Fitting a minibinder to the helical surface of a Pseudomonas H-NS protein

A helix offers a binder little in the way of a pocket. On the target considered here, an H-NS histone family protein from Pseudomonas, phenylalanine, leucine, methionine and alanine side chains lay among glutamates and lysines. The chemical problem was to shield the nonpolar groups from water while leaving the neighbouring charges solvated or paired.

Target sequence: MSKYAEFQRAEAELQAAMAKFNKLKEDKAVQRIEEFKEKLAALMAEYQVTDADLMVARGLASEPAQQGRKQIVRSIRRFTRIKTGEVHEGKNPNKDVKAWLAEDGEDGVKIEEI

Starting minibinder, 86 residues: SMEREIRRHLGKIAEILARGGYSAFDVLDRKYVVVRMLVAYSGPGREEMIRRLIRLIRRLERISPLPPEQRELAEAMMRLMEVALQ

Backbone model:
């Protein structure tokens, strides 16, 4: 069997499969579902939603347990001194952050979980 | 260039598969377009791009079973691309 003959056979098979696929796309019930999927995909892209998020929202899956959250939420925080933009990242306030709190007050330091 | 266009299409397919919520008809149509481009293409990176497309086709099959017509199309695309690598 020549490589060219094998290629021609594979191309013919692909053309036949594509024809069946295109015929399926003409089905009105299929078109309705596919239109919905296109609009759904657009909404998911706009809101930056994944399949996993969607499953949770529909009640088809549980949100990941606390262990599914990486320790970084609790272990690493970013402390920003609002008036200067100075930053410390760590599990606990260091000497500098404590000084910022003492000098600027609670409202003077922004705390973000990373 | 044709190489840049093929890579752009491959990147778009990968992005769609990673995001989810996609239409299998849309993804398979996009893959078919790339198959047609790679059949005609003889320039740099042809083999690499073909192998990447095969991986993207197989990725969809791993996520969930395809209906018969969609599976037949995906398998036919893979077979043609495997022959093109020979």
């Amino acid at each position: 069997m020549s490589k060219y003959a094998e290629f021609q056979r594979a191309e013919a098979e692909l053309q036949a499969a594509m024809a069946k696929f295109n015929k399926l796309k003409e089905d009105k019930a299929v078109q309705r579902i596919e239109e919905f999927k296109e609009k759904l995909a657009a909404l998911m892209a706009e809101y930056q939603v994944t399949d996993a998020d969607l499953m949770v929202a529909r009640g088809l899956a549980s949100e990941p347990a606390q262990q599914g959250r990486k320790q970084i939420v609790r272990s690493i925080r970013r402390f920003t001194r609002i008036k200067t933009g100075e930053v410390h990242e760590g599990k606990n306030p260091n000497k500098d952050v404590k000084a910022w709190l003492a000098e600027d007050g609670e409202d003077g330091v922004k705390i973000e979980e990373i | 260039s044709m190489e840049r266009e093929i890579r752009r299409h491959l990147g778009k397919i990968a992005e769609i598969l990673a995001r989810g919520g996609y239409s299998a008809f849309d993804v398979l149509d996009r893959k078919y377009v790339v198959v047609r481009m790679l059949v005609a293409y003889s320039g740099p990176g042809r083999e690499e791009m073909i192998r990447r497309l095969i991986r993207l086709i197989r990725r969809l099959e791993r996520i969930s079973p395809l209906p018969p017509e969609q599976r037949e199309l995906a398998e036919a695309m893979m077979r043609l691309m495997e022959v093109a690598l020979q």

All structures and changes in binding described here were computed, not measured. In each round, replacements chosen by a script were made in the best design so far, and the variant was compared with that design.

The starting binder met the target mainly through its second and fourth helices. From helix 2, binder F25 lay against target F21, L24, K25, V30 and E34, while binder Y32 covered target L14 and M18. From helix 4, binder L73, A76, M77, L80 and V83 followed the target helix from F21 back to E6. Binder D29, R36, E72 and R79 formed salt bridges with target K25, E11, K20 and E13, respectively.

In round 1, the combination of G20Y, A76T and L80N was predicted to hinder binding severely. On binder helix 4, A76 had rested on target L14, and L80 on target F7, A10 and E11. Binder G20, in a loop, had no lasting contact. The variant could not be placed reliably on the target, so its contacts were unknown. Asparagine would be a poor cover for a nonpolar patch, threonine is less comfortable in a helix than alanine, and a loop may need the flexibility of glycine. Any of these could have contributed.

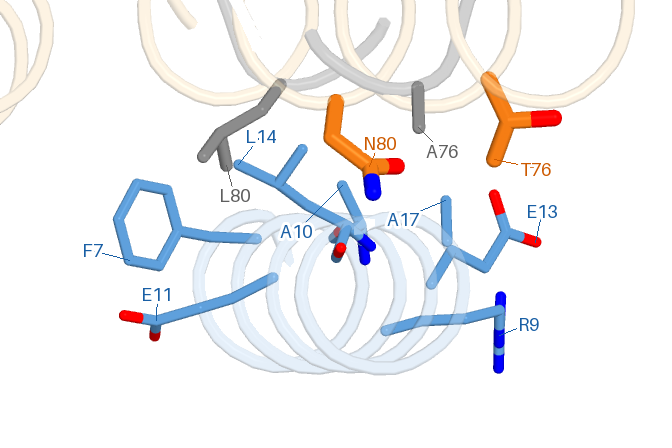
L80N and A76T near target F7, A10, E11 and L14, with the variant laid onto the earlier pose and old side chains gray, new ones orange and target residues blue. Dashes in these pictures mark polar contacts in a single prediction; the discussion ignores those that don't recur across predictions.

The round 2 variant, carrying G21P and D29E, showed improved predicted binding. Binder E29 kept the salt bridge to target K25 that aspartate had made, and also lay against target F21 and K25. The extra methylene of glutamate plausibly added packing without sacrificing the charge pair. In the binder loop, G21 had grazed target K37 and A41, whereas proline made no persistent contact, though it may have stiffened the backbone. Their contributions could not be separated, and both were carried forward.

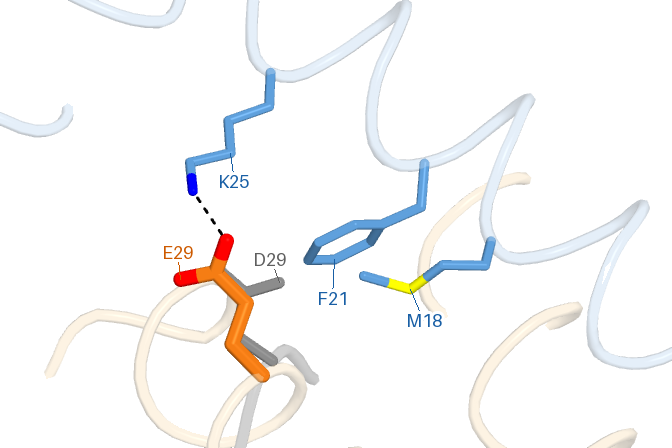
D29E beside target M18, F21 and K25.

Engineering in F25Y, E29Y and R55E in round 3 gave the target what was predicted to be a looser partner. Tyrosine at binder position 25 still met target F21 and K25 but no longer reached L24. Tyrosine at binder position 29 lay on target M18, giving up the contact with target F21 and the salt bridge to K25. Position 55, on binder helix 3, stayed clear of the target. The lost packing and charge pair offered a likely explanation, and the variant was dropped.

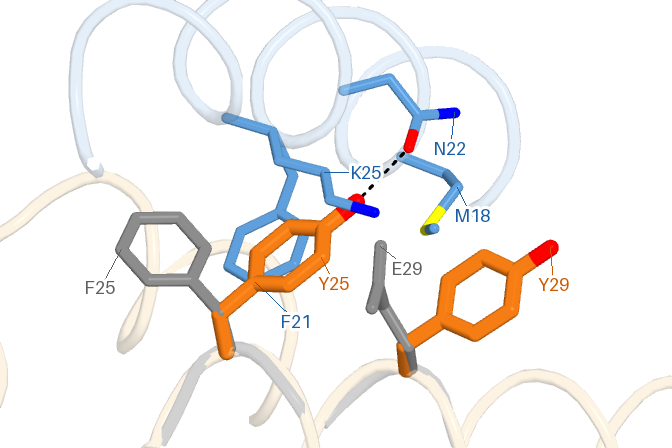
F25Y and E29Y near target M18, F21 and K25, with the old binder laid onto the new pose.

With R55K, R59I and L80V in round 4, the computed affinity fell. The binder shifted on the target, and on its third helix I59 met target A102 while K55 brushed target E103, both new contacts. Binder V80 touched target A10 and L14 but lacked leucine's contacts with target F7 and E11. Valine may have been too short to cover the aromatic ring, although the shift made the cause hard to assign.

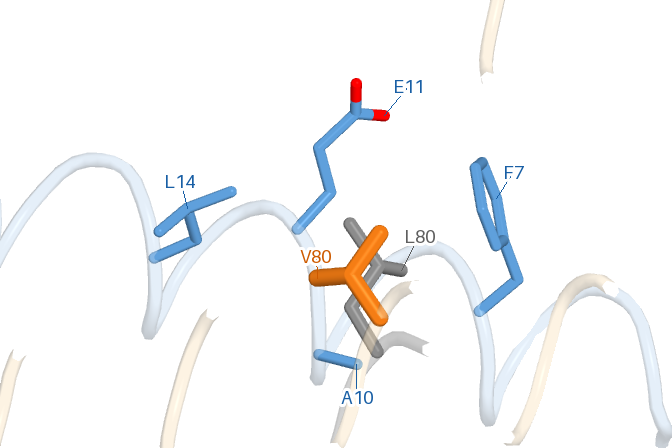
L80V among target F7, A10, E11 and L14.

Benchmarked against the best design so far, the V33N and A84M variant of round 5 ranked about equally for predicted binding. Position 33, on binder helix 2, had no regular partner in either form. On helix 4, binder M84 reached target F7, which alanine had not, but binder V39 lost its contact with that ring. One contact may simply have been traded for another, and neither replacement was kept.

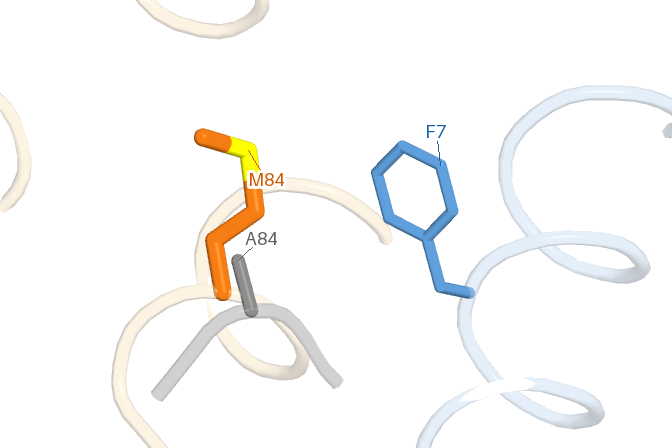
A84M beside target F7.

When introduced in round 6, V83P and Q86H greatly impaired modelled binding. Binder V83 had lain against target E6 and F7, and the terminal binder residue, Q86, had made a backbone hydrogen bond with target K3. No trustworthy arrangement of the new complex emerged. Proline lacks the amide hydrogen that a helix needs, so disruption of the end of helix 4 was a reasonable inference, although histidine could have played a part.

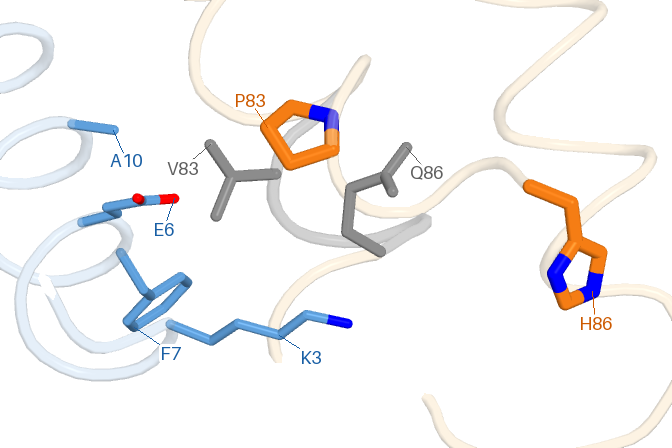
V83P and Q86H near target K3, E6 and F7.

In round 7, F25R and L28R together were predicted to hinder binding severely. On helix 2, binder R25 held none of phenylalanine's contacts with target F21, L24 and K25, although binder R28 still lay on target F21 as leucine had. Elsewhere, binder E29 came away from target F21 and binder E72 from target A17, while binder E69 gained a salt bridge to target K28. Two positive charges probably suited neither the nonpolar patch nor the target lysine beside it.

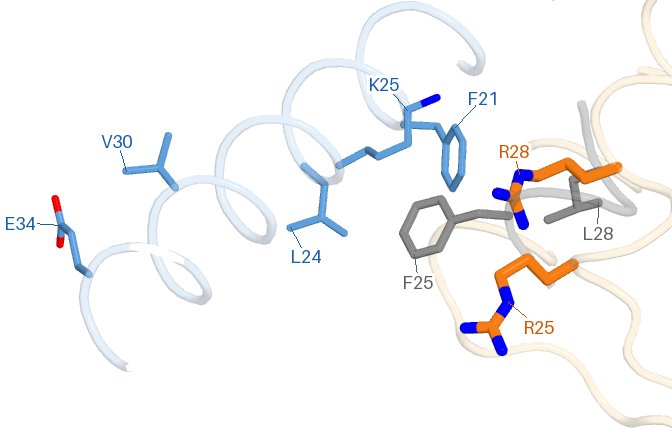
F25R and L28R facing target F21, L24 and K25.

The round 8 variant, with P21K and S23V, showed impaired predicted binding. Neither of these binder loop positions held a steady contact before or after, so the contacts did not explain the result. A change in the loop's preferred shape was one possibility.

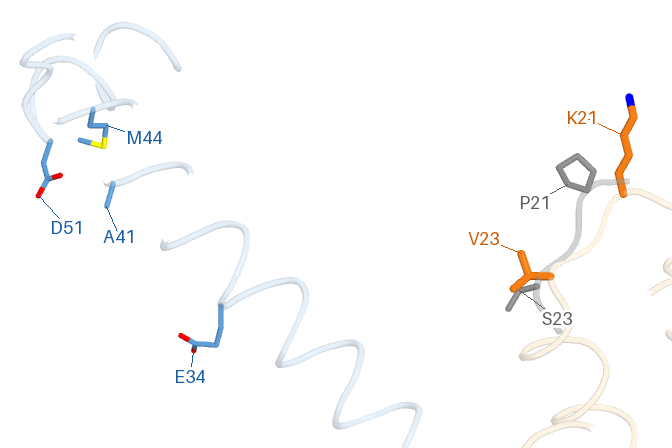
P21K and S23V with target E34, A41 and M44.

Engineering in E69M and L80Q in round 9 made the binder a looser partner in the prediction. Both sat on helix 4. Binder M69 kept glutamate's contact with target L24 and added target K20. Binder Q80 still covered target F7 and A10, reached L14, and formed a hydrogen bond to target E11. Such a bond must repay the cost of taking an amide out of water, and here it may not have done so. The loss of charge at binder position 69 could also have mattered.

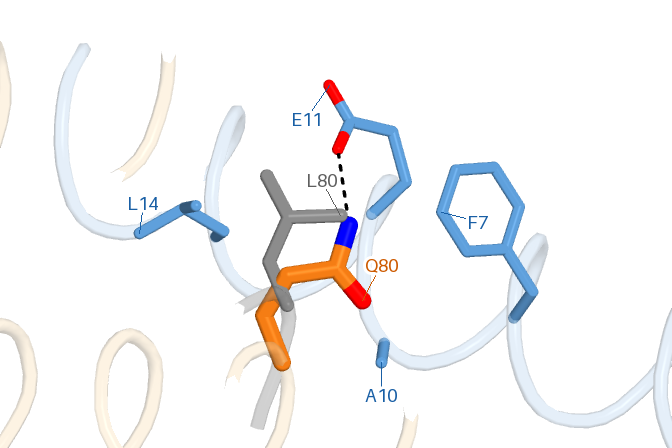
L80Q among target F7, A10, E11 and L14.

With R55Q and E69M in round 10, the predicted affinity fell. Binder M69 again lay on target K20 as well as L24, and binder position 55 remained out of contact. Two losses sharing E69M suggested that a negative charge was useful near target K20, but the replacement was never tested alone. The round 2 design remained the best design so far.

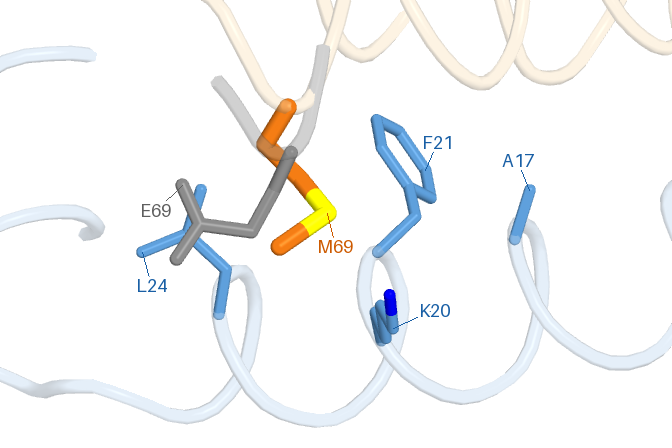
E69M near target K20 and L24.

Set against that design, the L28W and A84L variant of round 11 ranked higher for predicted binding. Binder W28 lay on target F21, as leucine had, and binder L84 made a new contact with target F7. In the binder loop, P21 now met target L40, and Y22 made a backbone hydrogen bond with target K37. Binder E29, however, lost its packing against target F21 and its salt bridge to K25. Added nonpolar coverage may have outweighed those losses, and both replacements were carried forward.

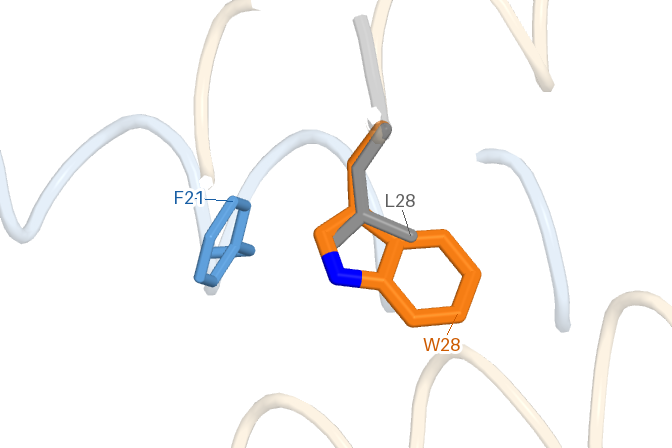
L28W beside target F21.

When introduced in round 12, A24N and F25W sharply impaired computed binding. On helix 2, binder A24 had only skimmed target F21, E34 and K37, while binder F25 had nestled among target F21, N22, L24, K25, V30 and E34. The variant yielded no dependable pose. Tryptophan may have been too bulky for that space, or asparagine may have crowded its edge.

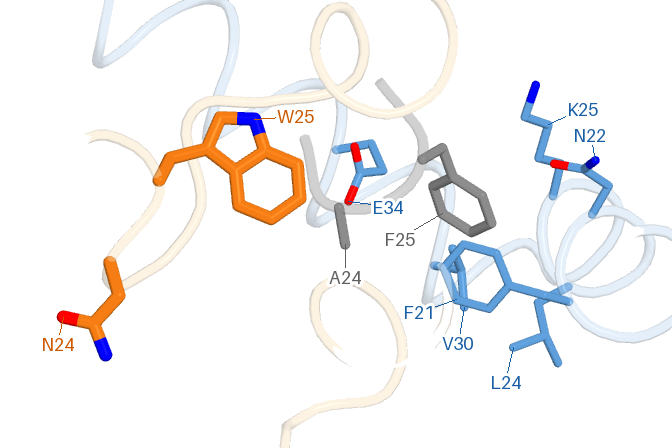
F25W and A24N near target F21, L24, K25, V30 and E34, with the variant laid onto the earlier pose.

In round 13, R36Q and I54L were predicted to hinder binding. These positions, on binder helices 2 and 3, had no sustained target contact in either design. Elsewhere, binder P21 left target L40 and M44 and binder Y22 lost its hydrogen bond to target K37, while binder E29 regained its salt bridge to target K25. The effect therefore seemed indirect, and the variant was set aside.

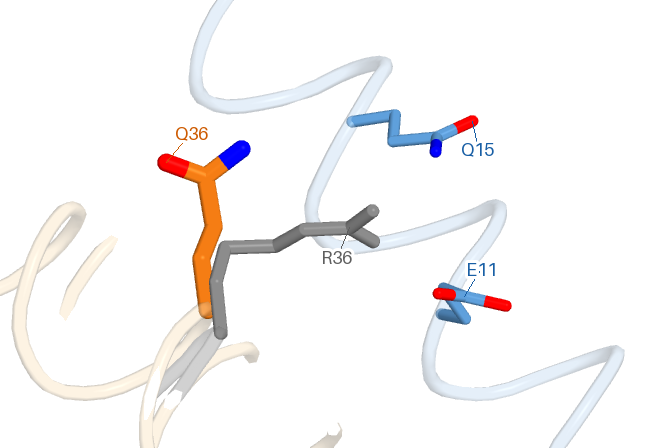
R36Q with target E11 and Q15.

The round 14 variant, combining W28L, V33N and P67Y, showed improved predicted binding. In the loop before helix 4, binder P67 had made no steady contact, but tyrosine lay on target L24 and V30 and formed a hydrogen bond to target E34. Binder L28, now restored, still met target F21, and binder N33 stayed out of contact. Binder E29 recovered its packing and salt bridge, while binder P21 and Y22 let go of target L40, M44 and K37. Tyrosine appeared well matched to its site, offering a ring to the nonpolar side chains and a hydroxyl to the carboxylate, though the return to leucine may also have helped. All three replacements were carried forward.

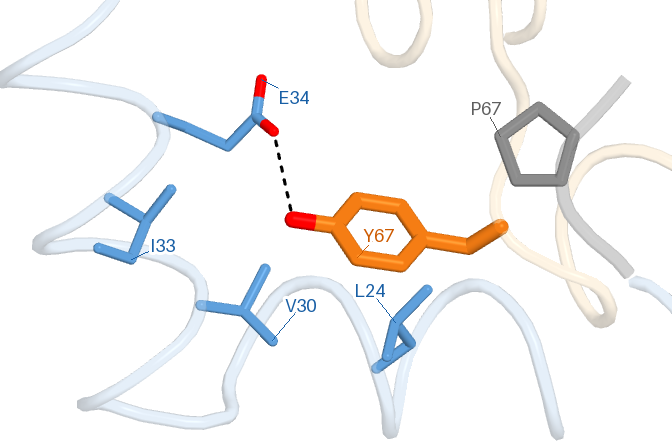
P67Y near target L24, V30, I33 and E34, with the old binder laid onto the new pose.

Engineering in F25L and L73F in round 15 produced what was expected to be a far looser partner. Binder L25 retained target F21, K25 and E34 but lost L24 and V30. On helix 4, binder F73 added target L14 to leucine's contacts with target A17, M18 and F21. Target E34 now formed a hydrogen bond with binder S23 instead of Y67, and binder P21 returned to target L40 and M44. Shrinking one central side chain while enlarging another may have unsettled the fit.

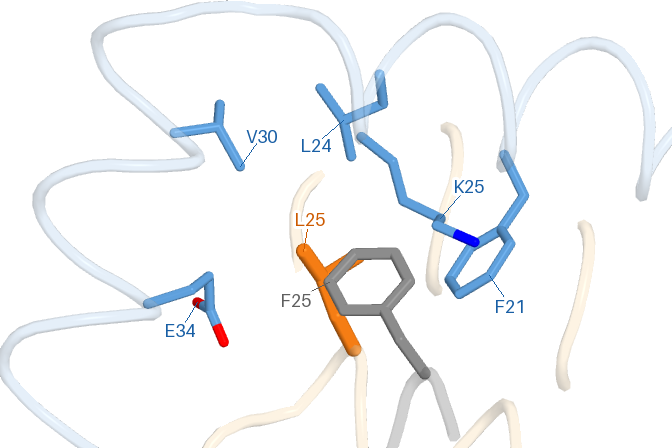
F25L among target F21, L24, K25, V30 and E34.

With F25M and Q70N in round 16, the modelled affinity fell. Binder M25 reached the same target residues as phenylalanine had. On helix 4, binder Q70 had rested on target F21, whereas the shorter asparagine only grazed target F21 and L24. Either that lost reach or the exchange of a rigid ring for a flexible chain could have been responsible.

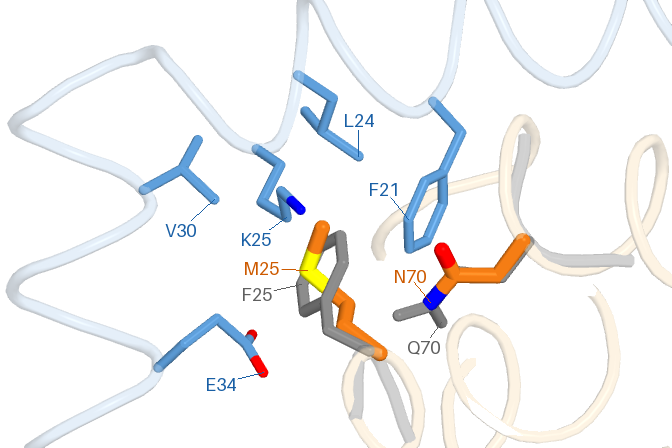
F25M and Q70N near target F21, L24 and K25, with the old binder laid onto the new pose.

Benchmarked against the best design so far, the E61M and Y67L variant of round 17 ranked lower for predicted binding. Binder L67 kept target L24 but lost target V30 and the hydrogen bond to E34, and binder E69 came away from target K20. Position 61, on binder helix 3, had no steady contact in either form. This supported a role for the tyrosine without isolating it.

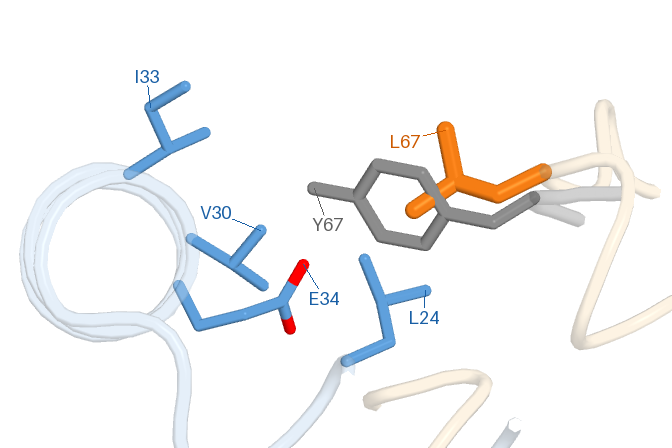
Y67L near target L24, V30, I33 and E34.

The best design overall was that of round 14, which ranked far above the start in predicted binding and had a confidently modelled interface. It carried G21P, D29E, V33N, P67Y and A84L.

Final sequence: SMEREIRRHLGKIAEILARGPYSAFDVLERKYNVVRMLVAYSGPGREEMIRRLIRLIRRLERISPLYPEQRELAEAMMRLMEVLLQ

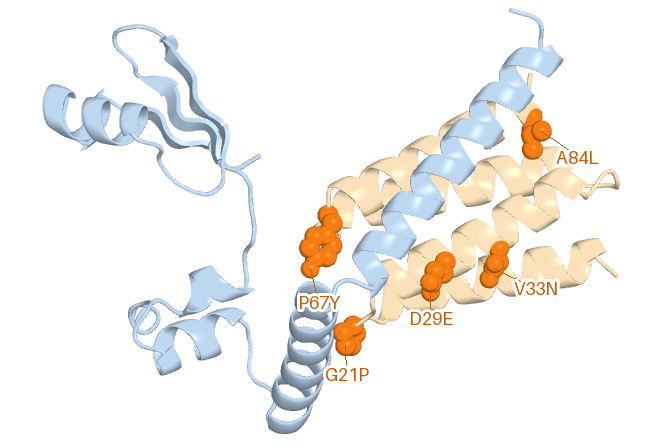
The whole final complex, with the target pale blue, the binder pale orange and side chains that differ from the start as orange spheres.

The predictions favored a binder that covered the target's nonpolar stripe from end to end. At one end, binder V39, L80, V83 and L84 gathered around target F7. In the middle, binder Y32, L73, A76 and M77 covered target L14, A17 and M18. At the other end, binder F25, L28 and Q70 met target F21, and binder Y67 extended the cover over target L24 and V30 while offering a hydroxyl to target E34. Along the edges, the favored design placed complementary charges, with binder E29 at target K25, binder E69 and E72 near target K20, and binder R79 at target E13.

Because replacements always came in groups, the preferences of single positions remained inferences. Even so, every variant that gave up binder F25 or L80 was predicted to bind less well, which argued for phenylalanine and leucine at those positions. The predictions also disfavored variants that put arginines against the patch around target F21, removed the charge of binder E69 or placed proline within helix 4. Additional contacts were no guarantee of a predicted gain, and binder positions outside the interface could not be assumed free to change.